The binder covers a surface of strands and loops on its target, an Fe2OG dioxygenase domain-containing protein. The strands there are rich in aromatic and aliphatic side chains, while the loops mix hydrophobic residues with charged ones.

Target sequence: MINLEKIARHHLHHQPFRWAQVDGLYSPQDAAALAETYPCDHFKVVKGYGGEKDYEYEARQLIAMTTGQVVNPQALSPHWMALAQDLRSSAYRQALSALTGLDLSVAPMEVNLFHYGPGANLGPHPDLADKVVTHILYFNDSWNPARGGCLQILGSRDPDSVFEQIPPVVGNSAVLVRSDTSWHAVSRVVDDSPVSRRSITVTFYRPGSTSSMWPEGDDTPLHDYSPHRQGVTHGGAGWYA

The binder is a helical minibinder of 64 residues, starting as: MELSEEDEEAERETAAAFWEFLQDNPRLTSKEAIERFQQDPNFIELAKGRGELLRLFFFTQNIV

The two are predicted to dock like this:
């Protein structure tokens, strides 16, 4: 499903840090199906804090770091199951290793879905200390950049140091190589956005890392959302388009 | 999750303080950051019992 040559033959930018935008990951038919069938099951509601208003986002585990297995595979469309299997493959790891010049063949990895609604934002940060590479794949069928919700590549901790913006459109992706200067942010999604920002994050950690968003024994309630509901900015369960 | 207004304000205050702590300590892993923040005399009462909040907020950085 993933066009791995788009990843493997791409080149990193070296300014302001090592990063890439890799697009054209899917056929037009696969891209449309992935956007339409973005998972709606087993999400945790998480409160985000920032900006003028607090916001909520939702997170779903796709591939567990501890087991390397797809989580709740029965709920996935055939397209999402095919994507998940590609992300588990050695060929995918080889493609990212070729792009980044890092050996990711045995790096601990987890894959999470993120559903990011109106008001959501994330200020400048250089990434998690034990992360080595992040590959962020986007799943909105279209996106107006005037709505915010774009990944911002930053020259420094200064939020105005924007070098580039990447909209969350399906088939598009970003690769970030972590460093102490790998500053980036997510611009604020406008309050009246009719759609949520939809992504997955493939996180590669340094060897020996035990970092995980999903600790063993966590029994926090999970829920499903309707893909046809309009999103809400406060107190609701899930964001929908 | 339904919280009182006092509890929501305490969570917001905790999250804001933790975000500043993380930007001041960019080399810490999740476990190190949470342990140090929960043991810091300036934040110990605010952070007490909020390990899950801190962990989830740490991993908000994965939403890029």
């Amino acid at each position: 499903m993933i066009n791995l040559e788009k990843i493997a033959r791409h080149h990193l930018h070296h300014q302001p840090f090592r990063w890439a935008q890799v697009d054209g990951l899917y056929s037009p038919q696969d891209a449309a199906a992935l956007a339409e069938t973005y998972p709606c099951d087993h999400f945790k509601v998480v409160k985000g804090y920032g900006g003028e208003k607090d916001y909520e986002y939702e997170a779903r585990q796709l591939i567990a770091m501890t087991t390397g297995q797809v989580v709740n595979p029965q709920a996935l469309s055939p397209h999402w199951m095919a994507l998940a299997q590609d992300l588990r493959s050695s060929a995918y790891r080889q493609a990212l290793s070729a792009l980044t010049g890092l050996d990711l063949s045995v790096a601990p990895m987890e894959v999470n879905l993120f559903h990011y609604g109106p008001g959501a934002n994330l200020g400048p940060h250089p990434d998690l200390a034990d992360k080595v590479v992040t590959h962020i794949l986007y799943f909105n069928d279209s996106w107006n950049p005037a709505r915010g919700g774009c990944l911002q590549i930053l020259g420094s901790r200064d939020p105005d140091s924007v070098f580039e913006q990447i909209p969350p459109v399906v088939g598009n992706s970003a690769v970030l190589v972590r460093s102490d200067t790998s500053w980036h942010a997510v611009s604020r999604v406008v309050d009246d956005s009719p759609v949520s920002r939809r992504s997955i994050t493939v996180t590669f950690y340094r060897p020996g890392s035990t970092s995980s968003m999903w600790p063993e024994g966590d029994d926090t309630p999970l829920h499903d959302y309707s893909p046809h509901r309009q999103g809400v900015t406060h107190g609701g369960a899930g964001w929908y388009a | 999750m339904e919280l009182s207004e006092e509890d929501e304000e305490a969570e917001r205050e905790t999250a804001a303080a933790f975000w500043e702590f993380l930007q001041d300590n960019p080399r810490l892993t999740s476990k190190e950051a949470i342990e140090r923040f929960q043991q810091d005399p300036n934040f110990i009462e605010l952070a007490k019992g909020r390990g899950e909040l801190l962990r989830l907020f740490f991993f908000t950085q994965n939403i890029v």

Every gain, loss or lack of effect described here is a computational estimate, as is every structure. Each candidate carries two binder mutations and is compared with the reference, the best design so far.

## Candidate 1: E11Q and S30A

Binder Glu11, in helix 1, has no lasting target contact, and Ser30, in helix 2, grazes target Ser211. What do E11Q and S30A do?

Result: The pair is predicted to be neutral, and the start remains the reference. Gln11 brushes target Tyr49. Ala30 rests on target Leu128 and hydrogen-bonds through its backbone to target Asp130. Binder Phe58 loses Leu128, so gains and losses may cancel.

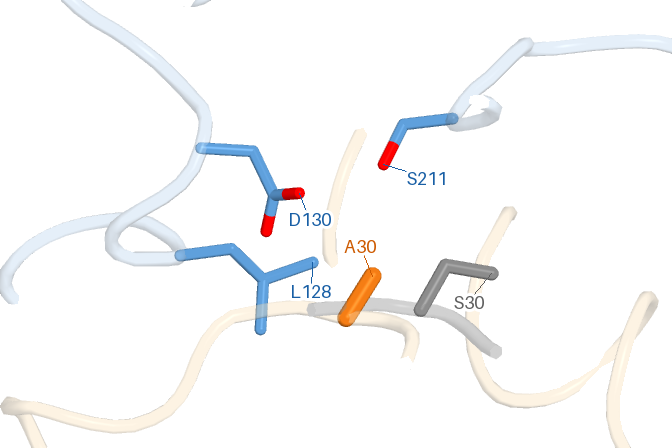
S30A beside target Leu128, Asp130 and Ser211, with the old side chain gray, the new one orange and target residues blue. These views use one predicted model apiece and draw its polar contacts as dashes; some don't hold up in repeat predictions, and the text doesn't count them.

## Candidate 2: P26Y and F58L

The backbone of binder loop residue Pro26 hydrogen-bonds to target Arg178, while Phe58, in helix 3, lies against target Leu128. How do P26Y and F58L fare?

Result: The modelled interface deteriorates sharply, and both are dropped. The binder cannot be placed reliably, leaving no contacts to interpret. Losing proline's rigidity may unsettle the loop, but either mutation could be responsible.

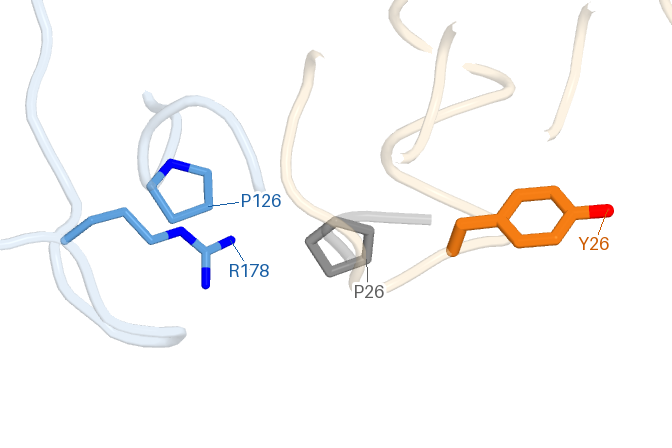
P26Y laid onto the reference pose, near target Pro126 and Arg178.

## Candidate 3: I44A and I63M

Binder loop residue Ile44 has no stable target partner, and Ile63, in the tail, touches target Tyr57 and Phe114. What follows from I44A and I63M?

Result: The modelled interface improves greatly, making this the reference. Met63 keeps those partners and adds target Tyr55 and Tyr116, while Ala44 remains unengaged. Binder Leu28 also gains a backbone hydrogen bond with target Ala129. Long, flexible methionine probably suits the aromatic cluster better than branched isoleucine, though it is not tested alone.

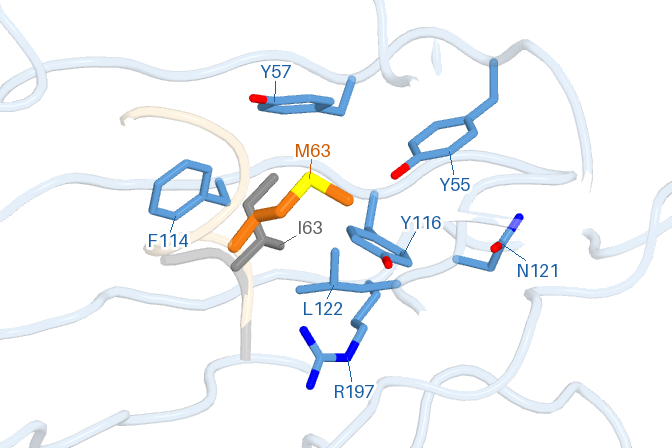
I63M among target Tyr55, Tyr57, Phe114 and Tyr116.

## Candidate 4: P26E and L28K

Binder Pro26 contacts target Arg178 and Asp180, and Leu28, in the same loop, pairs backbones with target Ala129. What happens when P26E and L28K add charges here?

Result: They are predicted to be strongly deleterious and are discarded. The backbone bonds survive and Glu26 meets target Pro126, but binder Glu20 loses its salt bridge to target Arg157, and binder Gln23 leaves target His125. A need for proline would fit this and candidate 2, although neither isolates it.

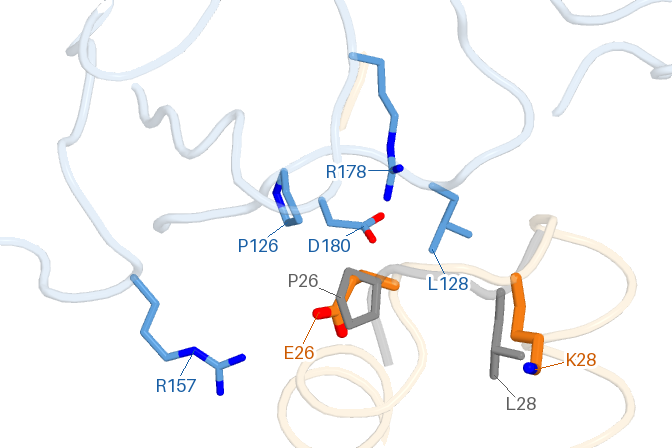
P26E and L28K with target Pro126, Leu128, Arg157, Arg178 and Asp180.

## Candidate 5: L22G and T29Y

Binder Leu22, in helix 1, lightly touches target Leu128, and loop residue Thr29 sits against target Asp130. What is the effect of L22G with T29Y?

Result: The modelled interface deteriorates severely, with no dependable placement of the binder, so the reference stands. Glycine may weaken the helix, or tyrosine may crowd the target loop.

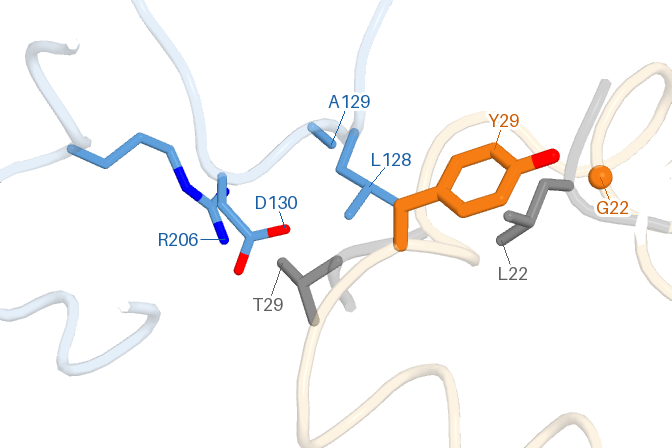
T29Y and L22G laid onto the reference pose, near target Leu128, Ala129 and Asp130.

## Candidate 6: W19Y and F58I

In helix 1, binder Trp19 covers target Gly50, Leu122, Gly123 and His125. Binder Phe58 meets target Leu128 and Met213. How do the smaller side chains of W19Y and F58I compare?

Result: The pair is predicted to be beneficial and is carried forward. Tyr19 lies on target Gly123 and Pro124, hydrogen-bonding to the latter's backbone. Ile58 keeps target Leu128, against which binder Leu22 now settles. Tyrosine's hydroxyl may suit the exposed backbone, but the two mutations cannot be separated.

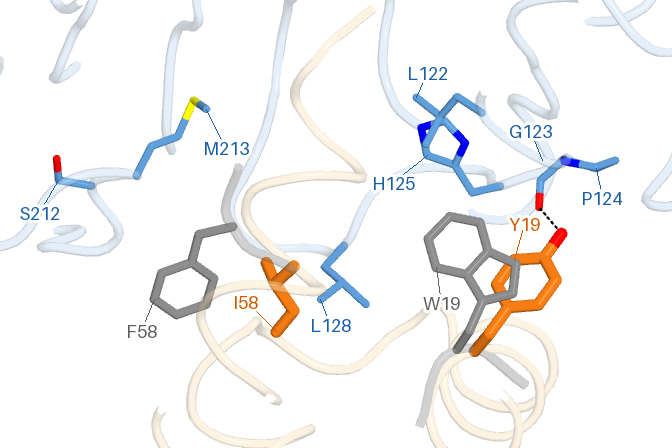
W19Y and F58I with target Gly123, Pro124, His125, Leu128 and Met213.

## Candidate 7: E2L and L22V

Glu2, near the binder's amino terminus, makes no regular target contact, while Leu22 leans on target Leu128. What do E2L and L22V change?

Result: The modelled interface holds about level, and neither is kept. Leu2 finds no partner, and Val22 still reaches target Leu128, suggesting that a smaller aliphatic residue suffices.

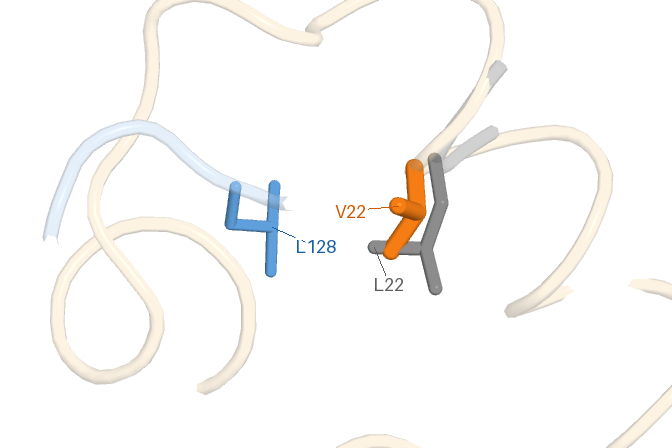
L22V beside target Leu128.

## Candidate 8: E2Y and D24Q

Binder Glu2 is unengaged, whereas Asp24, in helix 1, forms a salt bridge with target Arg157. How does the design respond to E2Y and D24Q?

Result: The change is predicted to be neutral, leaving the reference in place. Neither new residue holds a target contact. Salt bridges appear from binder Glu8 to target Lys47 and from binder Arg27 to target Asp180, perhaps offsetting the loss.

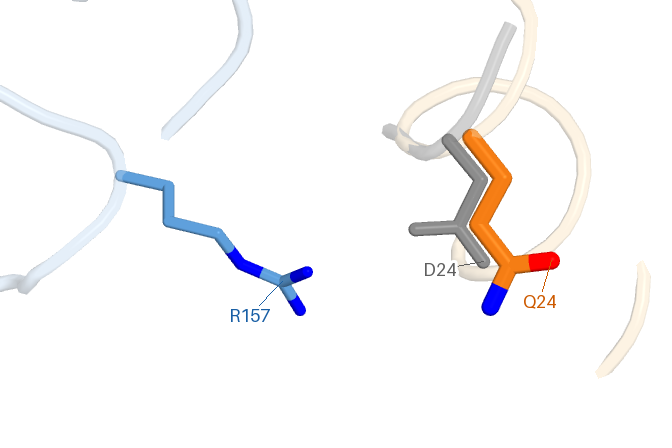
D24Q beside target Arg157.

## Candidate 9: A33Y and T60W

Binder Ala33, in helix 2, skims target Leu128, and Thr60, in helix 3, rests against target Tyr57. What comes of adding aromatic rings through A33Y and T60W?

Result: The modelled interface deteriorates greatly, and the pair is set aside. Tyr33 makes no stable contact, Trp60 stays on target Tyr57, and binder Leu53 loses target Tyr49. The added bulk may shift the helices, though the contacts hardly explain so large an effect.

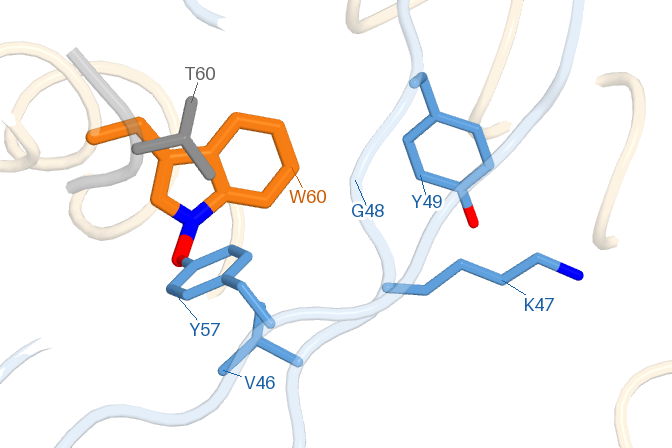
T60W near target Val46, Tyr49 and Tyr57.

## Candidate 10: E8S and A15T

In helix 1, binder Glu8 lacks a consistent partner and Ala15 lies on target Tyr49. Where do E8S and A15T lead?

Result: They are predicted to be neutral and are not retained. Ser8 stays free, and Thr15 only brushes target Tyr49, so looser packing seems tolerable here.

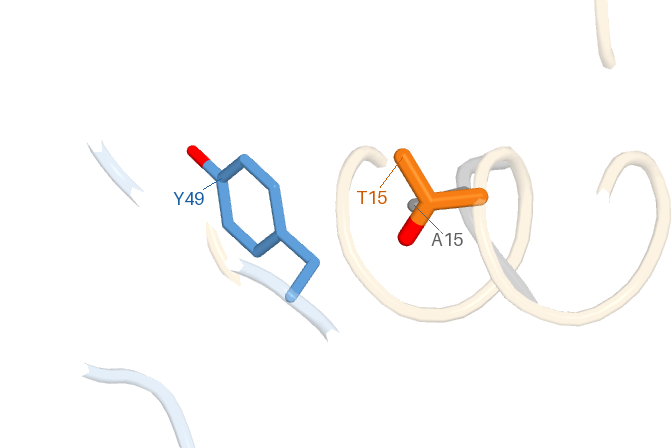
A15T beside target Tyr49.

## Candidate 11: E2Y and S30H

Binder Glu2 still has no partner, while Ser30 hydrogen-bonds to target Asp130 through backbone and side chain. What do E2Y and S30H bring?

Result: The modelled interface rates about the same, so the reference stays. Tyr2 is unengaged. His30 preserves the hydrogen bonds and adds packing with target Leu128, Asp130 and Met213, showing that extra contacts need not mean a better prediction.

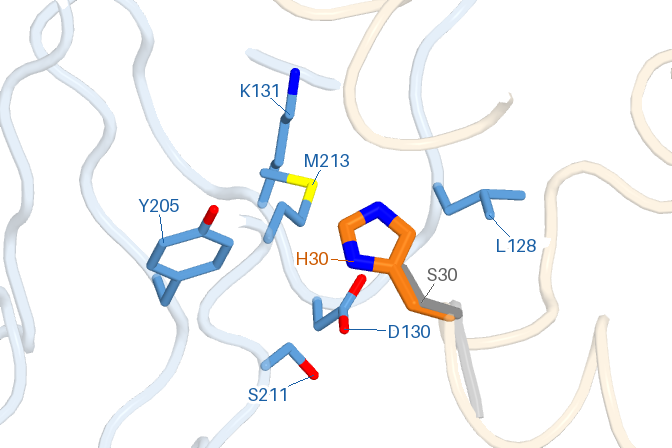
S30H with target Leu128, Asp130 and Met213.

## Candidate 12: F59I and V64E

Binder Phe59, in helix 3, touches target Ala59, Met213 and Trp214. The binder's last residue, Val64, meets target Ile136 and Val186, its backbone bonding to target Arg197. How do F59I and V64E perform?

Result: The pair is predicted to be deleterious and is dropped. Glu64 keeps the packing, hydrogen-bonds to target Tyr138 and His184, and forms a salt bridge with target Arg197. Ile59 retains only target Met213. Losing the ring, or burying a charge among hydrophobic residues, may outweigh the polar gains.

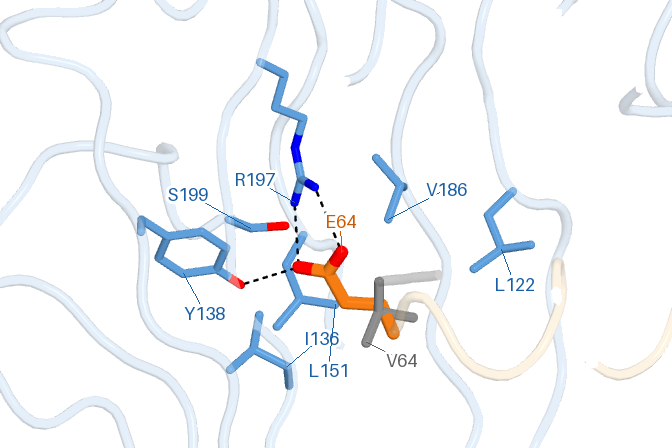
V64E among target Ile136, Tyr138, Val186 and Arg197.

## Candidate 13: L56E and Q61F

In helix 3, binder Leu56 has no persistent target contact, and Gln61 lies against target His125, bonding to it through the backbone. What is the outcome of L56E and Q61F?

Result: The modelled interface improves, and this becomes the reference. Glu56 nestles against target Val46 and Pro215, and Phe61 against target Leu122 and His125. Binder Glu11 gains a salt bridge with target Lys47. A phenyl ring plausibly suits the leucine and histidine surface better than an amide, although either mutation may supply the benefit.

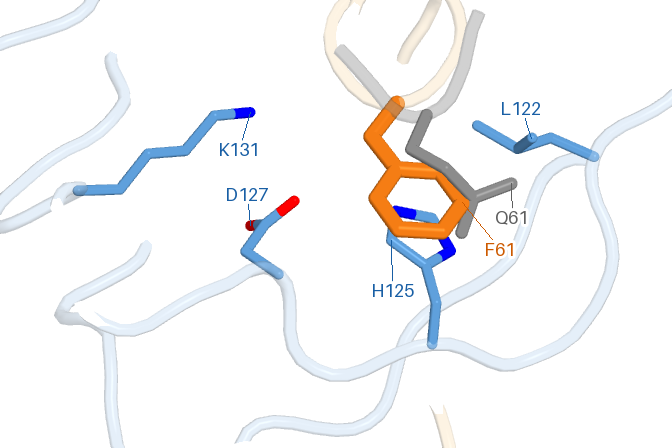
Q61F with target Leu122, His125, Asp127 and Lys131.

## Candidate 14: R12A and I34L

Binder Arg12, in helix 1, forms a salt bridge with target Asp54, and Ile34, in helix 2, touches target Met213. What happens with R12A and I34L?

Result: The modelled interface deteriorates, and neither is adopted. Both positions lose their hold on the target, and binder Ile58 leaves target Leu128. Lost charge pairing and reduced hydrophobic packing may both contribute.

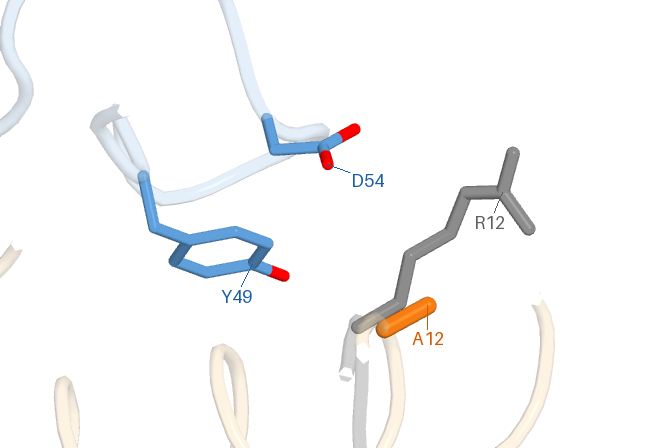
R12A near target Tyr49 and Asp54.

## Candidate 15: L22W and F59I

Binder Leu22 rests on target Leu128, while Phe59 now sits among target Tyr57, Ala59, Asn112, Phe114, Met213, Trp214 and Pro215. What do L22W and F59I do together?

Result: They are predicted to be strongly deleterious and are rejected. Trp22 keeps target Leu128, but Ile59 reaches only target Val46 and Met213, and binder Leu28 loses its backbone bond to target Ala129. Both candidates with F59I fall behind, suggesting that the ring matters, though tryptophan's bulk may add to the cost.

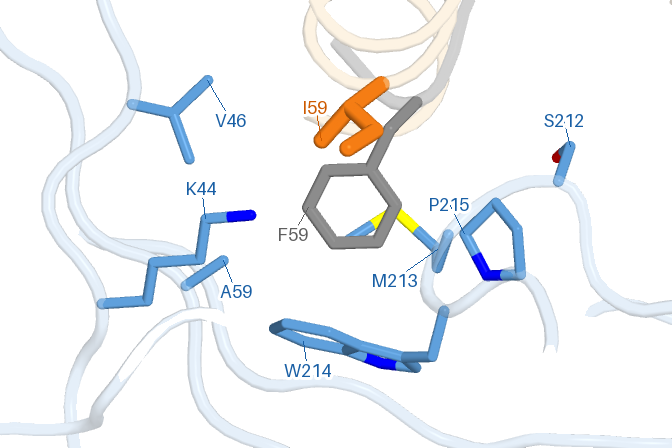
F59I with target Val46, Ala59, Met213, Trp214 and Pro215.

## The best design

Candidate 13 ranks highest, and its modelled interface improves greatly on the start. It carries W19Y, I44A, L56E, F58I, Q61F and I63M.

Final sequence: MELSEEDEEAERETAAAFYEFLQDNPRLTSKEAIERFQQDPNFAELAKGRGELLREFIFTFNMV

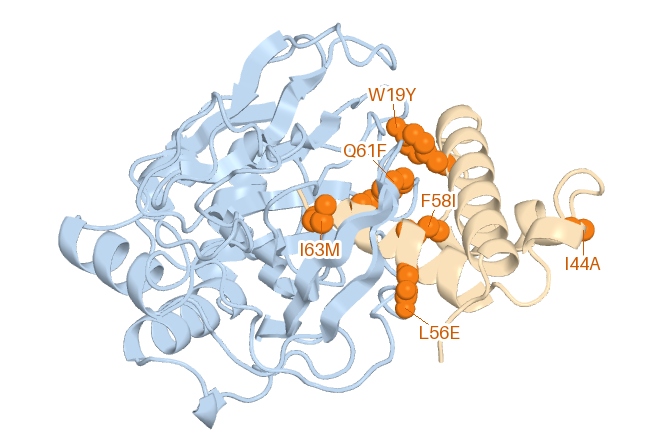
The final complex, with the target pale blue, the binder pale orange and side chains that differ from the start as orange spheres.

## What this target wants from a binder

The predictions favor hydrophobic side chains in the binder's helix 3 and tail: aromatic Phe59 between the target's strands and its Met213 loop, Phe61 against target Leu122 and His125, flexible Met63 in the aromatic cluster, and compact Val64 beside target Ile136 and Val186. Aliphatic residues at binder positions 22 and 58 cover target Leu128, and binder Ile34 meets target Met213.

Around this core, they favor binder Tyr19 bonding to the backbone of target Pro124, binder Arg12 paired with target Asp54, and binder Glu56 lying against target Val46 and Pro215. Binder positions 2, 8, 11, 15, 24 and 30 appear to tolerate the replacements tried.

Because mutations come in pairs, warnings about single positions are inferences. The predictions argue against replacing binder Pro26, removing the Phe59 ring or the Arg12 charge, putting glycine or tryptophan at binder position 22, and adding large aromatics at binder positions 29, 33 or 60.